Scientist: The target is the serine-protein kinase RsbW from Aneurinibacillus: MRELQLVCIKKQELPFIREQISTFIRETVPDDSVLLEIAVNEAINNAMRYGNRGEPRSVTIRLHSTGKRLVVRVRDDGEGFKGNERLQKLSYAYYSTHEELYKESGRGLYIMKTVTDYIKYNEKGNEVMLVKYTDSCRKSSSVIDCSLVALGDNS
The starting binder is a 72-residue minibinder: EKFKKENDKYNKKLAERLLKAIRSNSDVFPGMTKKEREEIIKEFKSAQESGDTDLIDAFAIMYADAKRERRQ

The two are predicted to dock like this:
Amino acid sequence: MRELQLVCIKKQELPFIREQISTFIRETVPDDSVLLEIAVNEAINNAMRYGNRGEPRSVTIRLHSTGKRLVVRVRDDGEGFKGNERLQKLSYAYYSTHEELYKESGRGLYIMKTVTDYIKYNEKGNEVMLVKYTDSCRKSSSVIDCSLVALGDNS
Amino acid sequence: EKFKKENDKYNKKLAERLLKAIRSNSDVFPGMTKKEREEIIKEFKSAQESGDTDLIDAFAIMYADAKRERRQ
Repeated sequence: MRELQLVCIKKQELPFIREQISTFIRETVPDDSVLLEIAVNEAINNAMRYGNRGEPRSVTIRLHSTGKRLVVRVRDDGEGFKGNERLQKLSYAYYSTHEELYKESGRGLYIMKTVTDYIKYNEKGNEVMLVKYTDSCRKSSSVIDCSLVALGDNS
Repeated sequence: EKFKKENDKYNKKLAERLLKAIRSNSDVFPGMTKKEREEIIKEFKSAQESGDTDLIDAFAIMYADAKRERRQ
């Protein structure tokens, strides 16, 4: 089990924070690391753009890996938005009109949804959770393999 | 100034990694002709060289969609 927590208060910290996230993702989800890293960057951009309107502003990024899956949580101090409703609408539109997919307001959410195995906002809408299973877990059609790895990691 | 320099460096490395991934998995575009795949890769390379993050994001979407469709 591996964990990383980062708090960004100043935008000048972002390059350093992104490098640490990049390293963590490449070590835990190597086959899809570039796309997942882009999705996490979009989550951070959303948090910085729409959530940090008060003072002090902060964005908290938490990554948890069990070897079976990676969970990323990105939280801001803002009032939130109706993130889960926006995600639900994207599911029906993603191949219906490419023009809507390229609209700036929906692009980041679509990347996050397309790249990850599970995405959800908290009720307030100021924290997104992204879940990605490893390729070894996904290649196995057996739930038993994934369950056994998780149980072994907890011992 | 240091932020901009480090941010530009990060984005260029990210774009290079995306291009490498696309070139290694170009067969994820099963509904395309060989010419269409070559043109897409050429456009990705141009986006990587320019460092345009909006273009990089657009190509990331295209690649992610192709991978998602292939799984079905």
Where does it sit?

Colleague: Its first and third helices lie against a mostly helical surface, where the target's nonpolar V34, L35, I38 and I111 are bordered by charged residues such as R18, E37, E42 and R107. Every structure and effect here is predicted, with no measurements behind it. Each step modifies the parent, the best design so far.

Scientist: I'm thinking about A66→L + K67→N. Worth it?

Colleague: Probably not; binding is predicted to fall. Position 67 loses its salt bridge to target D32, while 66 makes no lasting contact either way. Either substitution could be responsible.

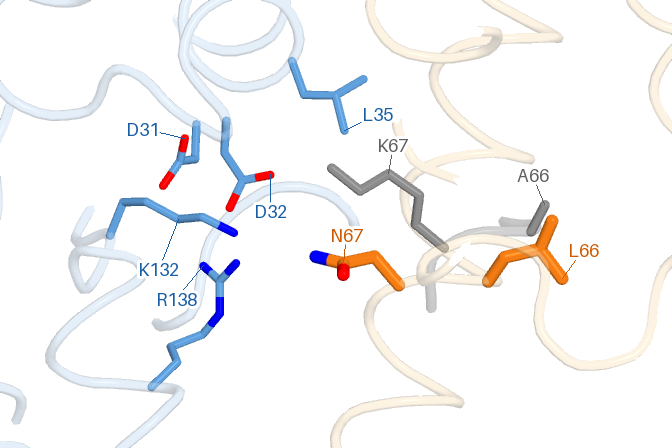
A66→L + K67→N near target D32 and L35, with old side chains gray, new ones orange and target residues blue. Each close-up shows one of several predicted models, with close polar atoms joined by dashes; the discussion ignores those that don't recur across predictions.

Scientist: Is F3→Y an improvement or a regression?

Colleague: Neither; it is predicted to perform on par, so the parent stays. Tyrosine keeps the packing on target Q12 and P15 but leaves K11 and L14, apparently at little cost.

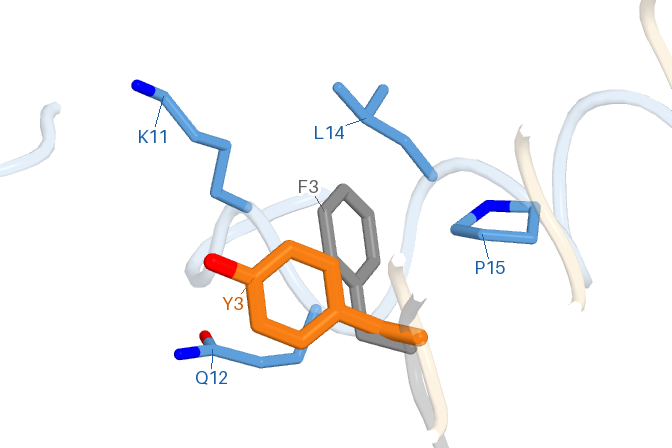
F3→Y with target K11, Q12, L14 and P15.

Scientist: How would you rate F3→E + R71→W for affinity?

Colleague: Negative, by the prediction. Glutamate trades the ring's packing for a salt bridge to target K11, and tryptophan only grazes target R138 and K139. Binder Y10 also loses its hydrogen bond to target N41, suggesting a less well seated first helix.

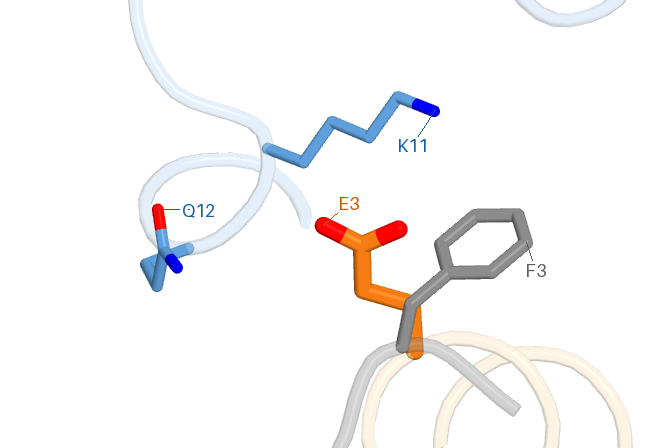
F3→E by target K11 and Q12, with the old binder overlaid on the new pose.

Scientist: Is N7→E worth making?

Colleague: Probably, yes. A gain in binding is predicted, and this becomes the parent. Asparagine hydrogen-bonded to target R18, whereas glutamate only brushes P15 and R18. Those contacts don't explain the gain, though a negative charge near arginine may help.

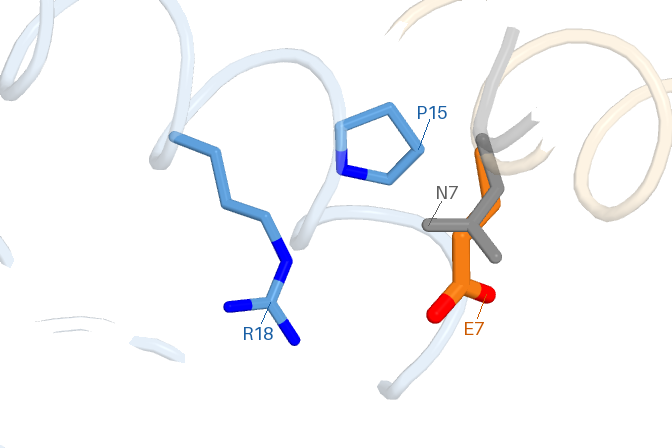
N7→E beside target P15 and R18.

Scientist: Does F3→T + E7→F + R17→H improve on that or regress?

Colleague: A large predicted regression, with no reliable placement of the binder. Besides removing the ring at 3 and the new acid, it replaces R17, which hydrogen-bonded to target S22 and S33, packed on V34 and paired with E37. The blame can't be divided.

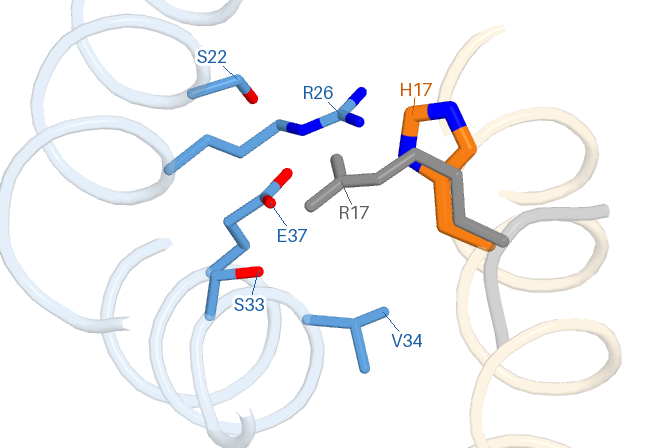
R17→H with target S22, R26, S33, V34 and E37.

Scientist: Rate F3→H + K13→L + L18→E.

Colleague: Strongly negative in the prediction, and again the pose is uncertain. In the parent, F3 rests on target Q12, K13 hardly reaches E19, and L18 packs on V34. A charge against that valine may be costly, but it isn't tested alone.

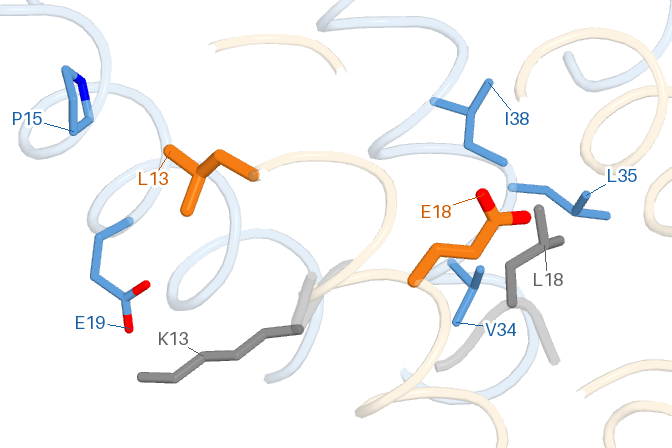
K13→L + L18→E near target E19, V34, L35 and I38.

Scientist: Would T53→K + D54→A + A60→V pay off?

Colleague: Probably; binding is predicted to rise, and all three carry forward. Lysine gives position 53 a salt bridge to target E42. Valine extends the packing at 60 from target I38 to I111 too. Position 54 gives up its salt bridge to target R107, but binder D57 takes it over. Any of these could contribute.

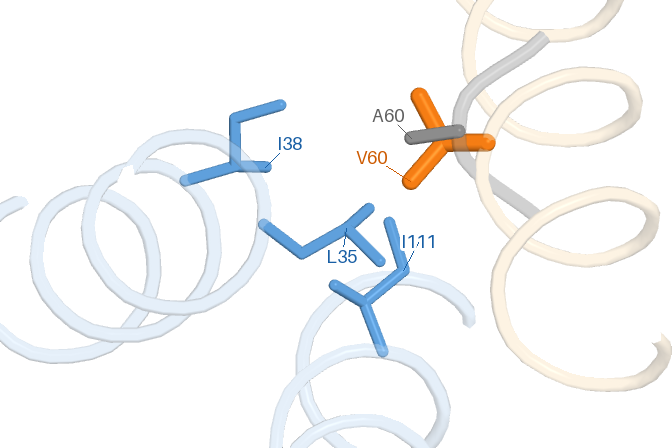
A60→V among target L35, I38 and I111.

Scientist: Is F3→L + E7→L + Y10→W a move forward or back?

Colleague: Far back, as modelled. L3 packs less widely than the ring did. L7 touches target L14 but forfeits the salt bridge E7 makes with R18 in this parent. W10 stays on target R18 without tyrosine's hydrogen bonds to E37 and N41. Lost polar pairing is a plausible cause.

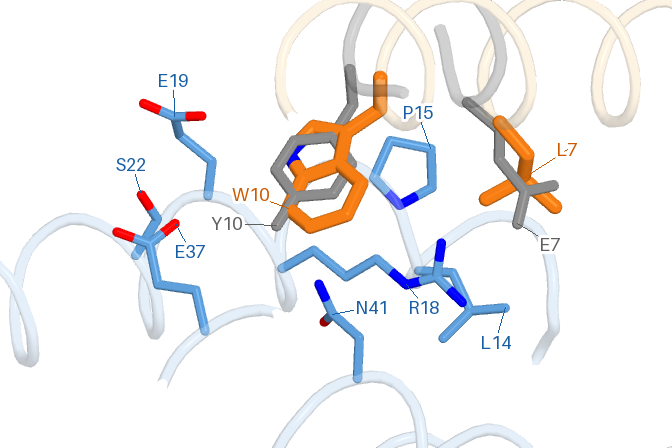
E7→L + Y10→W with target L14, R18, E37 and N41.

Scientist: Your rating for E6→K + R17→W + R71→K?

Colleague: Very negative, the prediction says. Position 6 still packs on target P15, and 71 switches its salt bridging from target D31 to D32 and D135. Tryptophan at 17 retains only the V34 contact, so I suspect the loss of arginine's hydrogen bonds and its pairing with target E37.

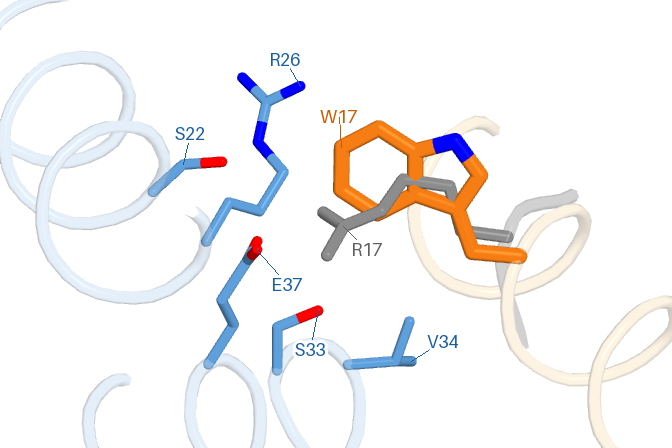
R17→W facing target S22, S33, V34 and E37.

Scientist: Is there anything to gain from K13→Y + A58→K + D65→K?

Colleague: Yes, stronger binding is predicted, making this the parent. Positions 13 and 58 have no stable contact before or after, and 65 exchanges a hydrogen bond to target T114 for a light touch. That explains little. The first helix does change partners, with F3 reaching target M48 and E7 moving from target R18 to R49.

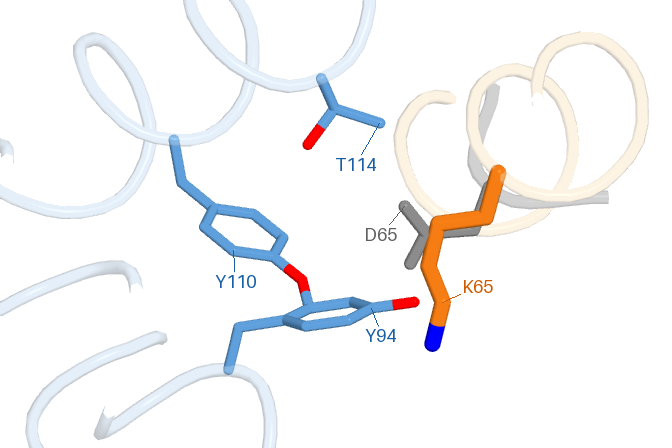
D65→K near target Y94, Y110 and T114.

Scientist: Is K2→S + Y63→I better or worse than the parent?

Colleague: Better, as computed, and both are kept. Position 2 goes from no settled contact to skimming target K11, and isoleucine touches target L35 less than tyrosine did. The contacts offer no clear reason.

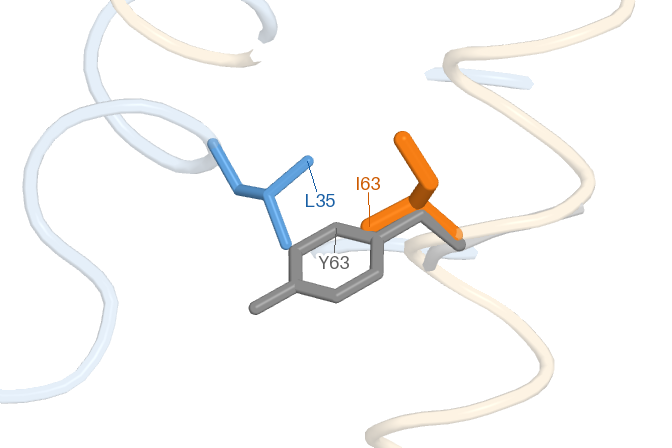
Y63→I beside target L35.

Scientist: Positive, negative or null for F3→V + L18→R?

Colleague: Heavily negative in the model, which finds no dependable pose. The parent's F3 lies on target M48, and its L18 on V34, L35 and I38. Charged arginine likely suits that greasy patch poorly, though the smaller residue at 3 may also hurt.

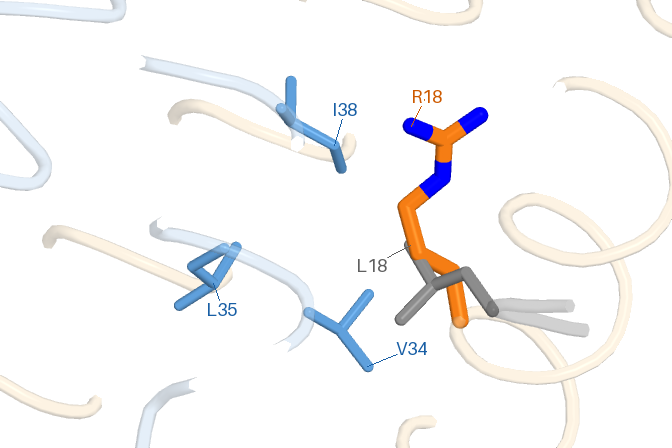
L18→R by target V34, L35 and I38.

Scientist: Is F3→L + D57→P + R68→M worthwhile?

Colleague: Probably not; a steep fall in binding is predicted. Leucine still meets target M48, but proline loses the salt bridge to R107 and may distort the binder's helix. Methionine cannot make arginine's hydrogen bonds to the target backbone at K113, T114 and T116. Binder K53 also parts from target E42.

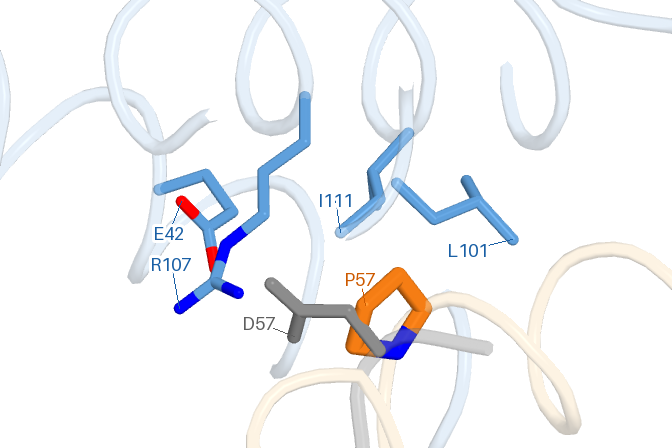
D57→P with target E42, L101, R107 and I111.

Scientist: Is R68→K an advance or a setback?

Colleague: Neither is expected, and the parent stands. Lysine makes the same hydrogen bonds to the target backbone, suggesting that either long, positive donor serves.

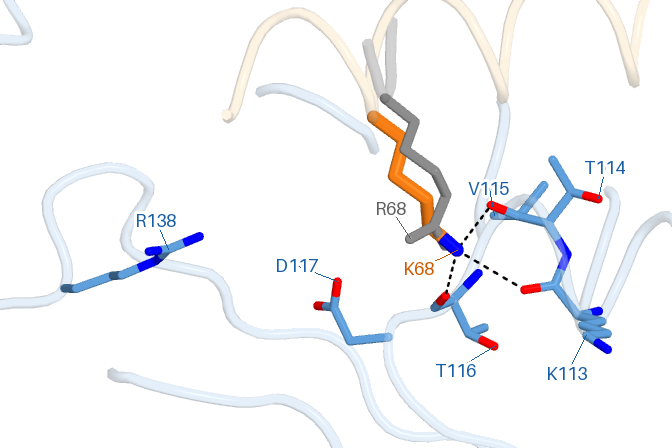
R68→K alongside target K113, T114 and T116.

Scientist: How do you rate K67→L + R68→K?

Colleague: Null, by the prediction, so neither is adopted. Leucine only brushes target D32 and L35, where K67 formed a salt bridge and packed. K68 still bonds to the backbone of target T114 and T116. The D32 bridge thus looks dispensable in this parent.

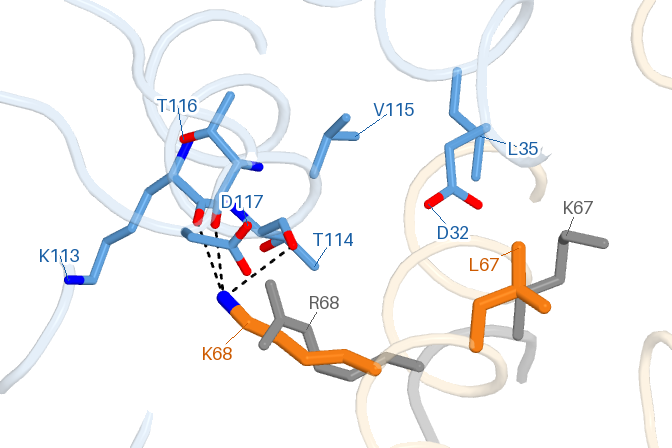
K67→L + R68→K near target D32, L35, T114 and T116.

Scientist: Should I consider V60→L?

Colleague: Probably not; predicted binding drops sharply. Valine packs on target I38 and I111, while leucine keeps only I38. With nothing else substituted, this points to a space that fits a compact branched side chain better than a longer one.

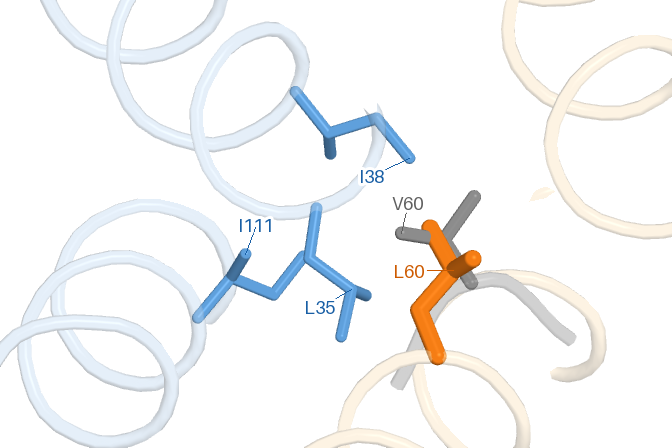
V60→L with target L35, I38 and I111.

Scientist: Does L18→H improve or regress?

Colleague: It regresses in the prediction. Histidine contacts target V34, L35 and I38 just as leucine does, though binder K67 slips off L35. The likely cost is a polar ring on a nonpolar surface, consistent with the earlier designs charged at 18.

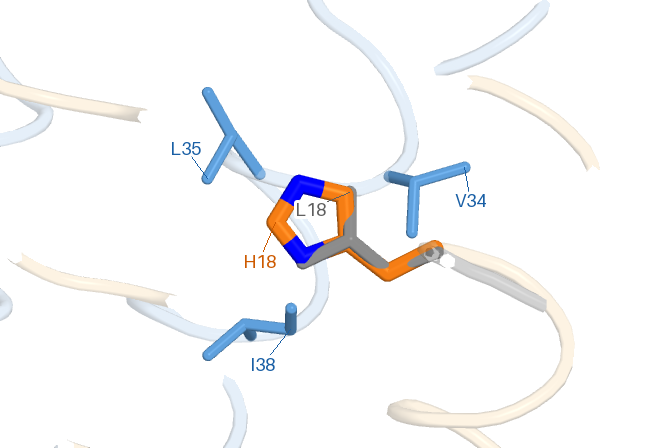
L18→H against target V34, L35 and I38.

Scientist: Rate S2→E + D57→F.

Colleague: Strongly negative, as modelled. Position 2 loses its faint contact with target K11. Phenylalanine packs on target L101, R107 and I111 but cannot form aspartate's salt bridge. Binder K53 loses target E42 and binder L18 leaves L35 and I38, so the ring may disturb the wider fit.

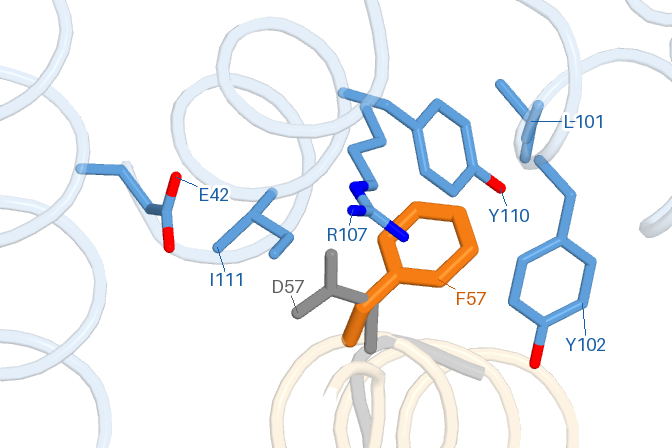
D57→F among target L101, R107 and I111.

Scientist: And S2→L + D57→N, worth it?

Colleague: Probably not; much weaker binding is predicted. Leucine has no lasting contact. Asparagine, close to aspartate in size, still touches target R107 without the salt bridge, and binder K53 and V60 lose target E42 and I111 respectively. The charge at 57 seems important despite nearby E42, although it is never changed alone.

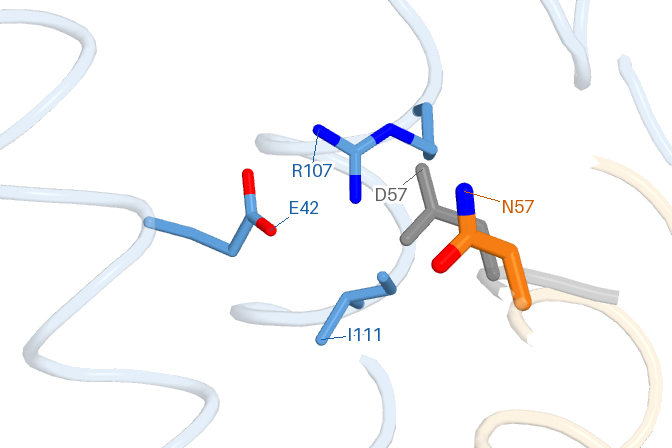
D57→N with target E42, R107 and I111.

Scientist: Which design comes out best?

Colleague: The one carrying K2→S + N7→E + K13→Y + T53→K + D54→A + A58→K + A60→V + Y63→I + D65→K. It is predicted to bind far better than the start, with a confidently modelled interface: ESFKKEEDKYNKYLAERLLKAIRSNSDVFPGMTKKEREEIIKEFKSAQESGDKALIDKFVIMIAKAKRERRQ

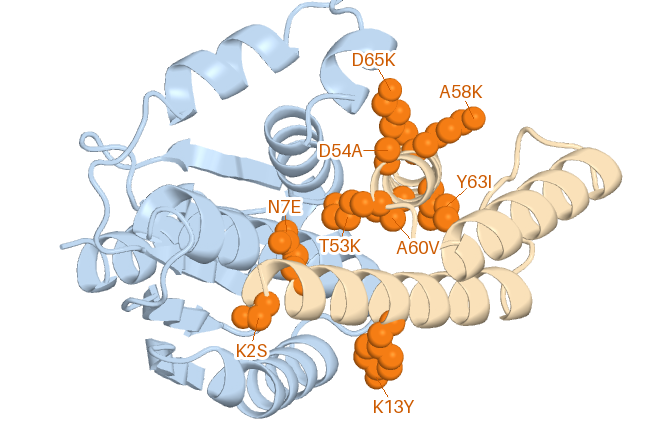
The final complex, with the target pale blue, the binder pale orange and side chains that differ from the start as orange spheres.

Scientist: So what does this target want from a binder?

Colleague: The predictions favor a closely fitted nonpolar center, with binder L18 on target V34, L35 and I38, and V60 on I38 and I111. Binder L14, I61 and A64 add packing, though they are never varied.

Around that center they favor complementary charges: binder E7 with target R49, R17 with E37, K53 with E42, and D57 with R107. Position 68 takes arginine or lysine to bond with the target backbone. Aromatic F3 and Y10 rest on target M48 and on R18 and N41, respectively, while 67 looks more forgiving.

The clearest things to avoid are a polar residue at 18 and the longer leucine at 60. Replacing R17 or D57 also looks risky, though that evidence comes only from combined substitutions.